Mutating a helical minibinder against ribosomal protein uS7

The target was small ribosomal subunit protein uS7 from Aliivibrio fischeri: MPRRRVIGQRKILPDPKFKSELLAKFVNIVMVDGKKSTAEKIVYGALDLMAEKSGKDHLAVFEEALENVRPAVEVKSRRVGGSTYQVPVEVRPVRRNALAMRWMVEAARKRGEKSMAQRLANEMLDASENKGTAVKKREDVHRMADANKAFAHYRW

The starting design was a 71-residue minibinder: SERARREFLRALRRVERTRRAFRAALRRYLEKMRAEGESEEFVAQVARNARNKFEVGAREYLEEVARRVAQ

The predicted pose of the binder on its target:
Amino acid sequence: MPRRRVIGQRKILPDPKFKSELLAKFVNIVMVDGKKSTAEKIVYGALDLMAEKSGKDHLAVFEEALENVRPAVEVKSRRVGGSTYQVPVEVRPVRRNALAMRWMVEAARKRGEKSMAQRLANEMLDASENKGTAVKKREDVHRMADANKAFAHYRW
Amino acid sequence: SERARREFLRALRRVERTRRAFRAALRRYLEKMRAEGESEEFVAQVARNARNKFEVGAREYLEEVARRVAQ
């Protein structure tokens, strides 16, 4: 098939329920072993739980949570003369989303709630209030960067 | 030459003064992290990274001085 006939083939299709490209990307990060319908059930269940607990729109808590987890900076290894240290670098917008989503899923998986939908919901509710393990991860990354900035004037 | 040696020795002393100030500032920063409840593992990671970066910068400075005084 000619490429011009397959419009959008290289784009992330919006999720089928809320028509959100951002949510579709999140489903892909939650997905295990290519089981997209299972991941969708988990994510939509988490959104329902968050809307119920917060009284907000289904996507409101999700978007607020991701905003609070998105890093402005990440660390990158620099090697000079056999020494290695981490330096902060600005994070490109697409990578900011991917990092925030990854950290959110990783944090949720470490929680003790009975189902993954409950784990994601509670982690995202915490993150929307600038709390929780995913936000802590972003804070740790930024604290490393701040430490580098705090000592940058020790030079000649 | 003796001039070049004296200039390099002055640079070494400047690095040592700067290292002392850096160590004091780093110690205060790490104690603040502990007071804020950061784990000792994370505190150690920040300390190692800051020290490694400082020593790379110090070495680069002394290499630059050495190159300059050799001309």

The site on the target comprised a strand region from Arg78 to Gln86, a helix face from Lys136 to Phe151, and the tail of Tyr154, Arg155 and Trp156. Binder helix 1 lay against the target's helix and tail, while helix 2 also reached the strands. Below, residues numbered 78 or higher belong to the target, and lower numbers to the binder.

All structures and effects came from comparing computer predictions of the complex, and none was measured. Each mutant was judged against the parent sequence, meaning the best design up to that point.

1. Ala21Arg/Gly57Arg left computed binding about the same. On helix 1, Arg21 traded packing against the target's Tyr154 for a hydrogen bond to the Arg155 backbone, which brought like charges together. On helix 2, Arg57 bonded to the Ala152 backbone and lay against Tyr154, while Thr18 and Ala25 lost that ring. Gains and losses may have cancelled, and neither mutation was kept.

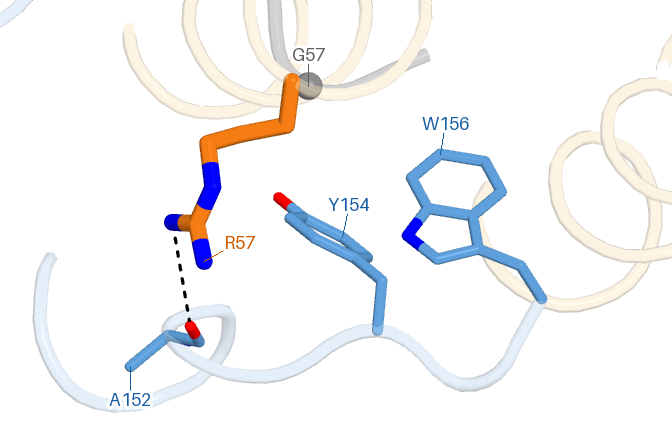
Gly57Arg near target Ala152, Tyr154 and Trp156, with the old side chain gray, the new one orange and target residues blue. Throughout, dashed lines are the polar contacts of just the one model drawn; the text follows the consensus of the predictions, so the two can differ.

2. Ala25Ser/Lys53Arg made no real difference to computed binding. Ser25 on helix 1 still met the target's Tyr154 but no longer Phe151. Arg53 on helix 2 stayed against Tyr85, reached Ala152 and hydrogen-bonded to the Asn148 backbone, while Asn52 lost its bond to Thr84. The parent sequence was unchanged.

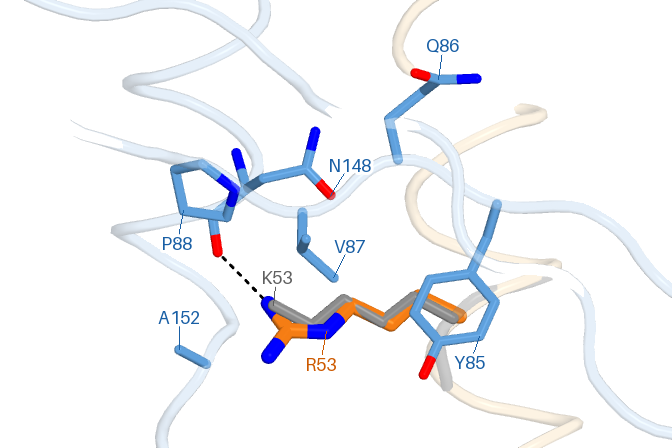
Lys53Arg with target Tyr85, Asn148 and Ala152.

3. With Phe22Thr/Glu38Asp, computed binding went down. Phe22 on helix 1 had rested against the target's Phe151 and Tyr154, and Glu38 in the loop had formed salt bridges with Lys136 and Arg143. The mutant could not be placed reliably. Shorter side chains may have weakened either patch, and the pair was dropped.

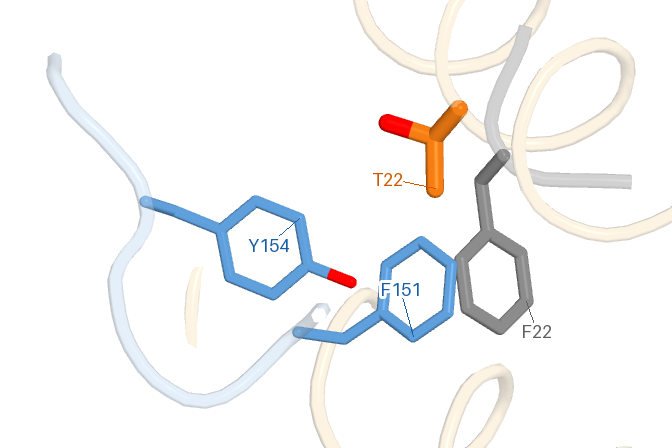
Phe22Thr beside target Phe151 and Tyr154.

4. Arg14Gly/Phe22Leu held computed binding level and was not retained. Glycine gave up most of Arg14's contact with the target's Trp156, while Leu22 reached both Phe151 and Tyr154, as phenylalanine had. This suggested that a nonpolar side chain could serve at position 22 without being aromatic.

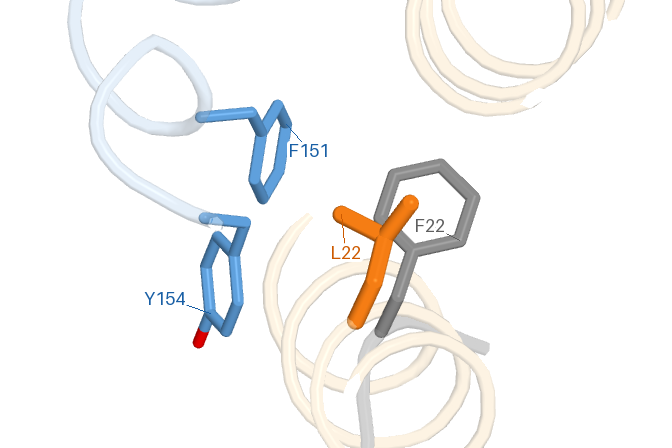
Phe22Leu beside target Phe151 and Tyr154.

5. After Arg14Trp, computed binding stayed about where it was. Tryptophan took over arginine's packing against the target's Trp156, and neighbouring Val15 lost its contact there. With both glycine and tryptophan tolerated, position 14 appeared to contribute little, and arginine remained.

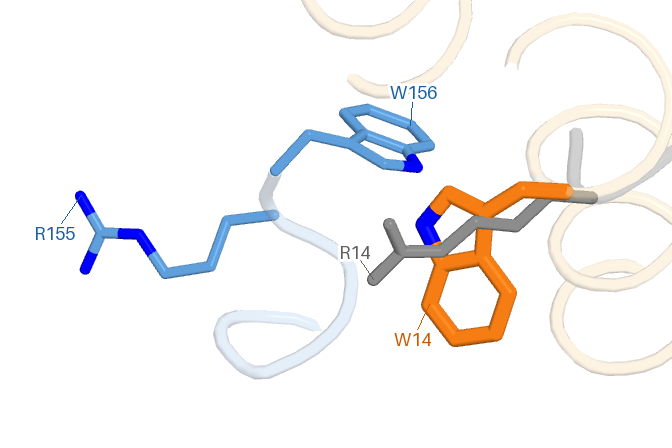
Arg14Trp with target Arg155 and Trp156.

6. Lys53Met/Tyr61His nudged computed binding up slightly. Met53 preserved lysine's contact with the target's Tyr85 and added Phe151, while His61 replaced tyrosine against Trp156. Asn49 also gained a hydrogen bond to Asn148. An uncharged, flexible chain plausibly suited the space between aromatic rings, although neither mutation was tested alone. Both entered the parent sequence.

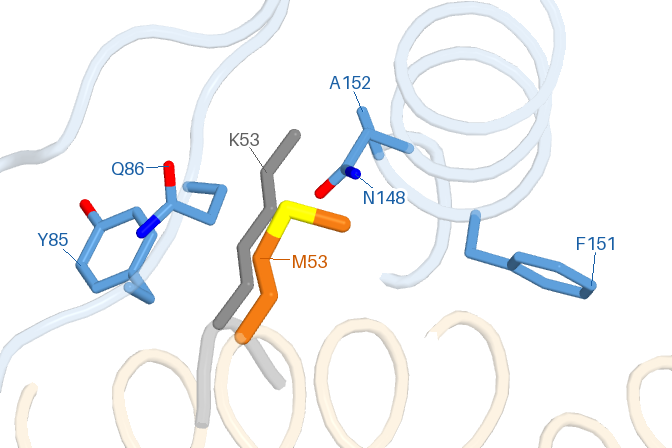
Lys53Met among target Tyr85, Asn148 and Phe151.

7. Glu38Phe/Phe42Gln produced no clear shift in computed binding. Phe38 exchanged a salt bridge with the target's Arg143 for packing against Arg143 and Met144, and the contact at helix 2 position 42 moved from Arg143 to Met144. The salt bridge therefore seemed replaceable, but the mutant was not carried forward.

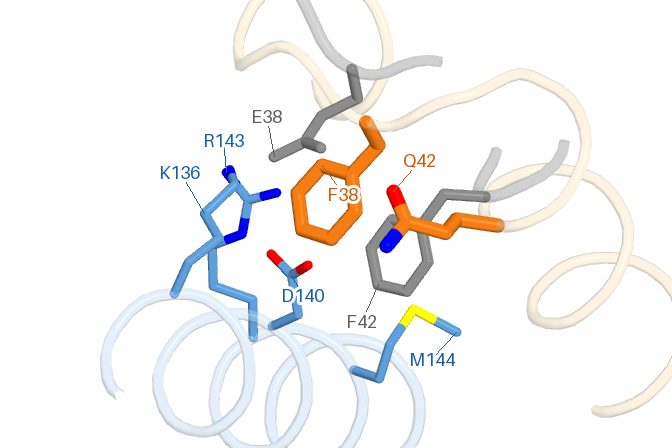
Glu38Phe/Phe42Gln with target Lys136, Asp140, Arg143 and Met144.

8. For His61Trp, computed binding was essentially unchanged. The larger ring lay against the target's Trp156, as histidine had. Salt bridges appeared from Glu36 to Arg143 and from Glu38 to Lys136, while Ala50 lost touch with Phe151. Extra ring area apparently offered little, and His61 stayed.

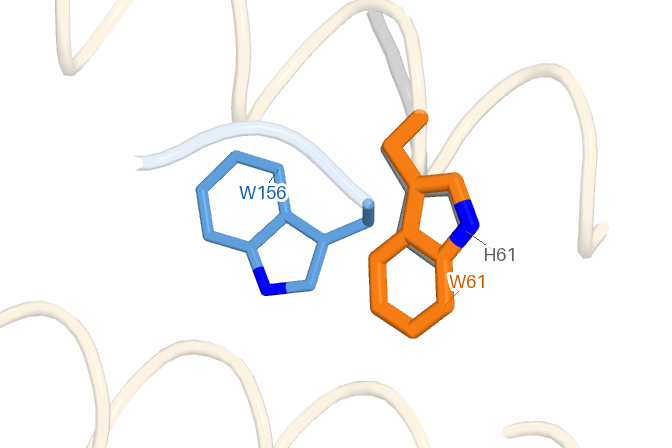
His61Trp next to target Trp156.

9. Met53His/Arg59Leu sent computed binding down and was discarded. His53 touched the target's Tyr85 and Ala152 but not Phe151, and Leu59 lost arginine's faint contact with Val80 and Gly81. Asn49 also lost its hydrogen bonds to Gln86 and Asn148. A rigid, polar ring may have fitted less well than methionine, though position 59 could have shared the blame.

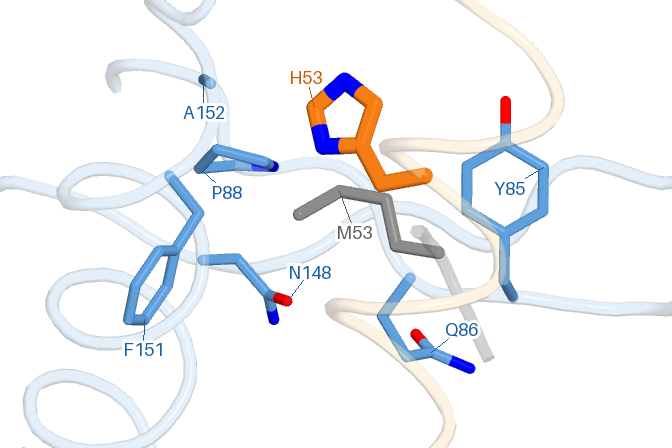
Met53His among target Tyr85, Phe151 and Ala152.

10. With Phe22Met/Gly57His, computed binding went up, and this mutant became the parent sequence. Met22 remained against the target's Tyr154 but let go of Phe151. His57 lay along Arg155, where glycine had only grazed Trp156. Filling space beside the tail was a plausible benefit, but the credit could not be divided between the mutations.

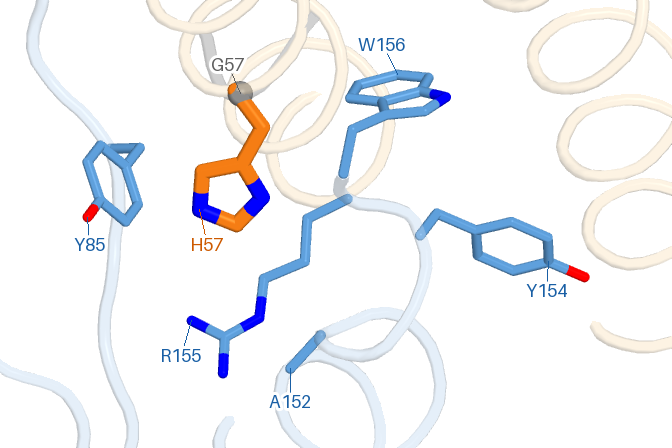
Gly57His with target Tyr85, Arg155 and Trp156.

11. His57Tyr moved computed binding neither up nor down appreciably. Tyrosine maintained the contact with the target's Arg155 and extended to Ala152. Either flat ring seemed able to lie against the arginine, and histidine was retained.

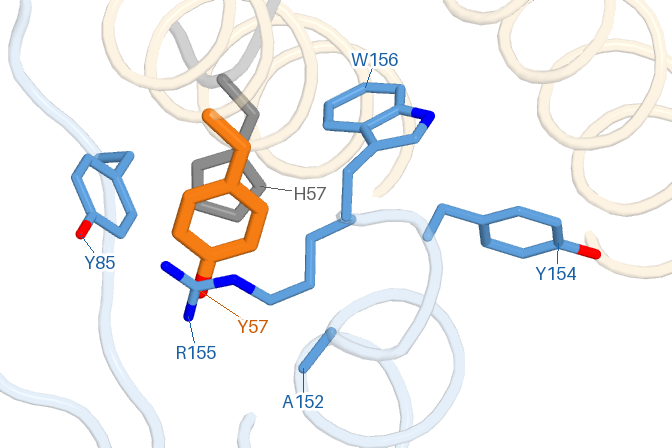
His57Tyr near target Ala152 and Arg155.

12. His57Glu/His61Tyr gave much the same computed binding as the parent sequence. Glu57 still lay against the target's Arg155 and added a salt bridge to it, while Tyr61 met Trp156 as histidine had. The cost of pulling charged groups out of water may have offset their attraction. Both histidines stayed.

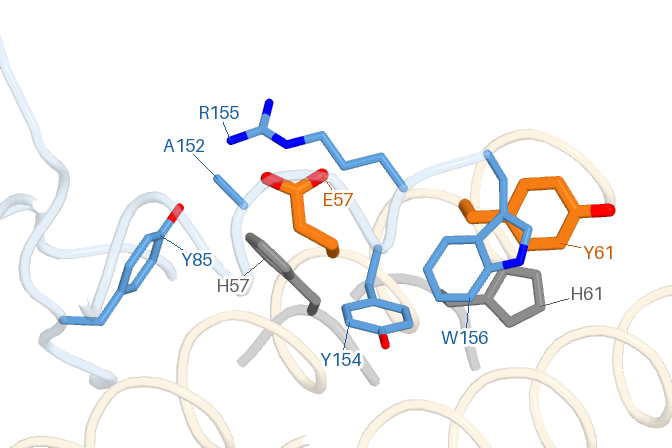
His57Glu/His61Tyr with target Arg155 and Trp156.

13. Ala50Met drove computed binding up by a large margin. On helix 2, alanine had reached only the target's Phe151, whereas methionine spanned Ala147, Asn148 and Phe151. Ala25 regained Phe151, and salt bridges formed from Glu36 to Arg143 and from Glu38 to Lys136. The longer nonpolar chain probably filled a gap against the target helix. Met50 joined the parent sequence.

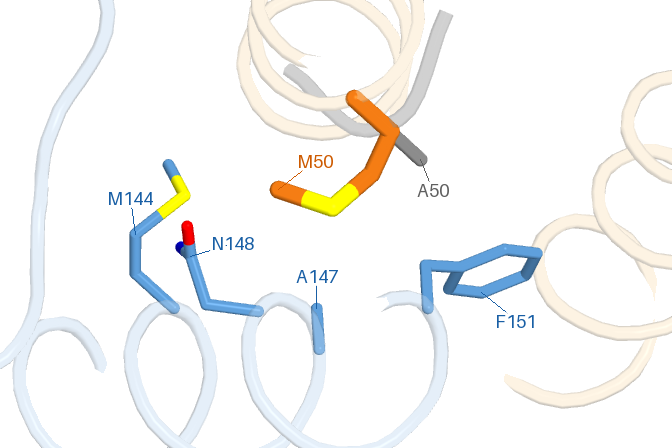
Ala50Met facing target Met144, Ala147, Asn148 and Phe151.

14. After Met22Asp, computed binding went far down. In the parent sequence, Met22 now contacted both Phe151 and Tyr154 of the target, but the mutant yielded no trustworthy arrangement. A short, charged side chain was probably costly to bury against those rings. Methionine was kept.

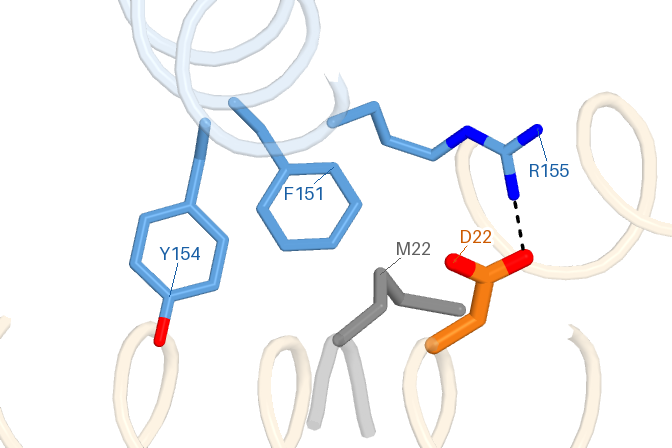
Met22Asp beside target Phe151, Tyr154 and Arg155.

15. Met22Glu/Met50Leu brought computed binding down steeply and was set aside. Glu22 left the target's Phe151 and merely brushed Tyr154 and Trp156, while Thr18 lost its hydrogen bond to Trp156. Leu50 held Asn148 and Phe151 but not Ala147. Given the aspartate result, the charge at position 22 was the likelier cause, leaving leucine's own effect unknown.

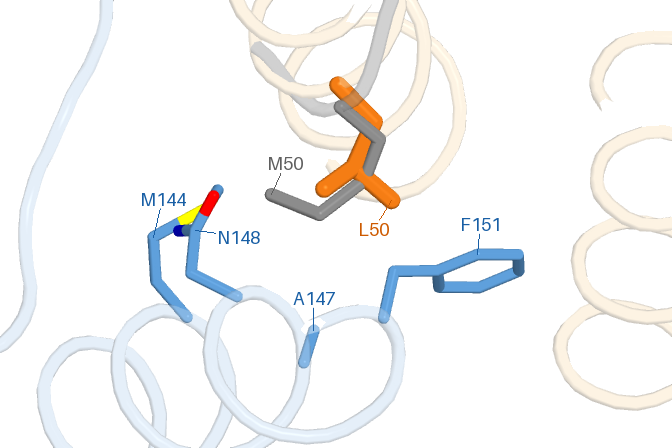
Met50Leu facing target Ala147, Asn148 and Phe151.

16. With Ala25Met/Met53Tyr, computed binding went down sharply. Met25 added the target's Tyr154 to its Phe151 contact. Tyr53 stayed on Tyr85 but swapped Asn148 and Phe151 for Ala152 and Arg155. Meanwhile Thr18 lost its bond to Trp156, and Phe54 parted from Tyr154. Bulk at either position may have displaced the tail, and neither mutation was adopted.

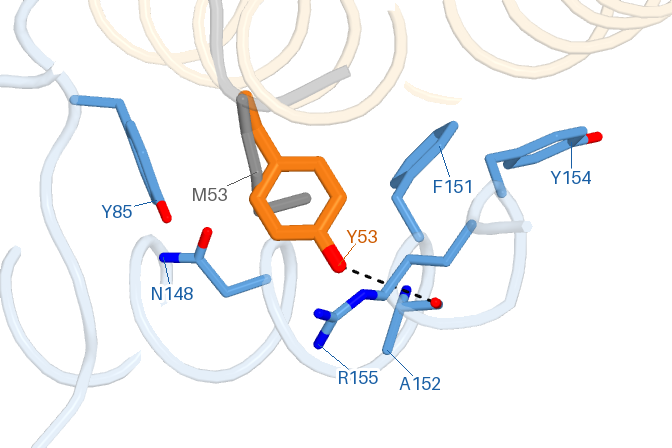
Met53Tyr among target Tyr85, Phe151, Ala152 and Arg155.

17. Thr18Trp/Glu60Asn took computed binding down, so the parent sequence stood. Trp18 still lay against the target's Tyr154 and Trp156, but hydrogen-bonded to the Tyr154 backbone instead of Trp156. On helix 2, neutral Asn60 lacked glutamate's salt bridge to Arg78, and Met53 slipped off Asn148 and Phe151. Either mutation could have been responsible.

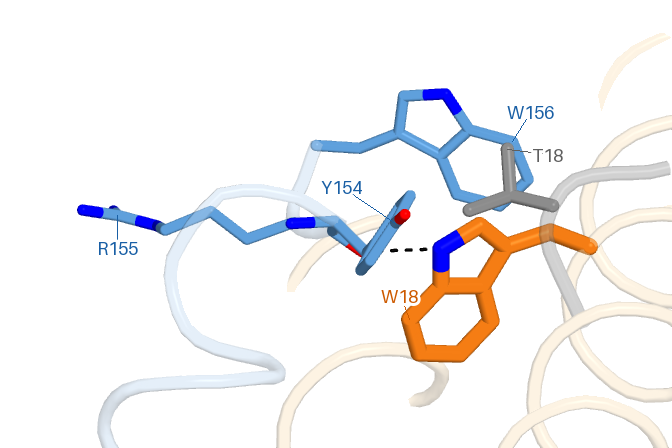
Thr18Trp with target Tyr154, Arg155 and Trp156.

18. Leu26Gly pushed computed binding a long way down and was rejected. Leucine on helix 1 had pressed against the target's Phe151, which glycine scarcely reached, and Ala25 lost that ring too. Removing the side chain probably opened a cavity, and glycine's flexibility may also have loosened the helix.

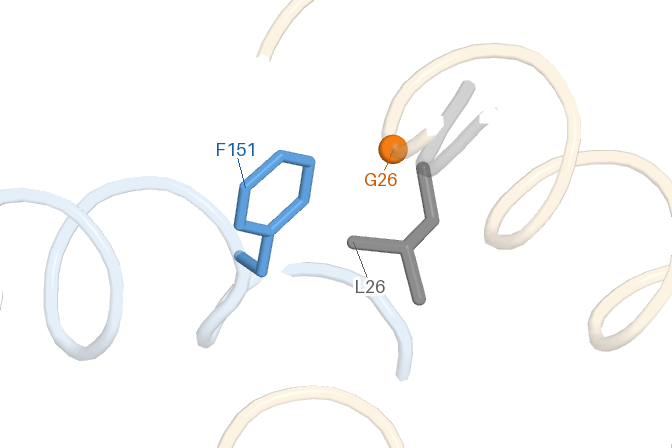
Leu26Gly next to target Phe151.

The best design overall was mutant 13, which carried Phe22Met/Ala50Met/Lys53Met/Gly57His/Tyr61His and had a confidently predicted interface, with computed binding far above the start: SERARREFLRALRRVERTRRAMRAALRRYLEKMRAEGESEEFVAQVARNMRNMFEVHAREHLEEVARRVAQ

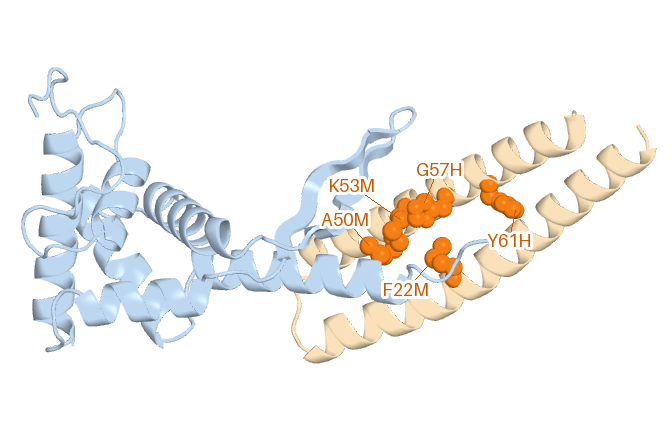
The final complex, with the target pale blue, the binder pale orange and side chains that differ from the start as orange spheres.

The predictions chiefly favored close nonpolar packing around the target's Phe151 and Tyr154. The clearest evidence was for methionine at binder position 50 and leucine at 26, together with a sizeable hydrophobic residue at 22, where phenylalanine, leucine and methionine all served. Paired mutations gave weaker support to methionine at 53, a side chain reaching the target's Arg155 from 57, and keeping Thr18 and Glu60 for their polar contacts with Trp156 and Arg78. Positions 14 and 57 accepted varied chemistry, and 61 accepted each ring tried. The predictions disfavored an acidic residue at 22 and glycine at 26 and, less certainly, threonine at 22, rings at 53 and added bulk at 18 or 25.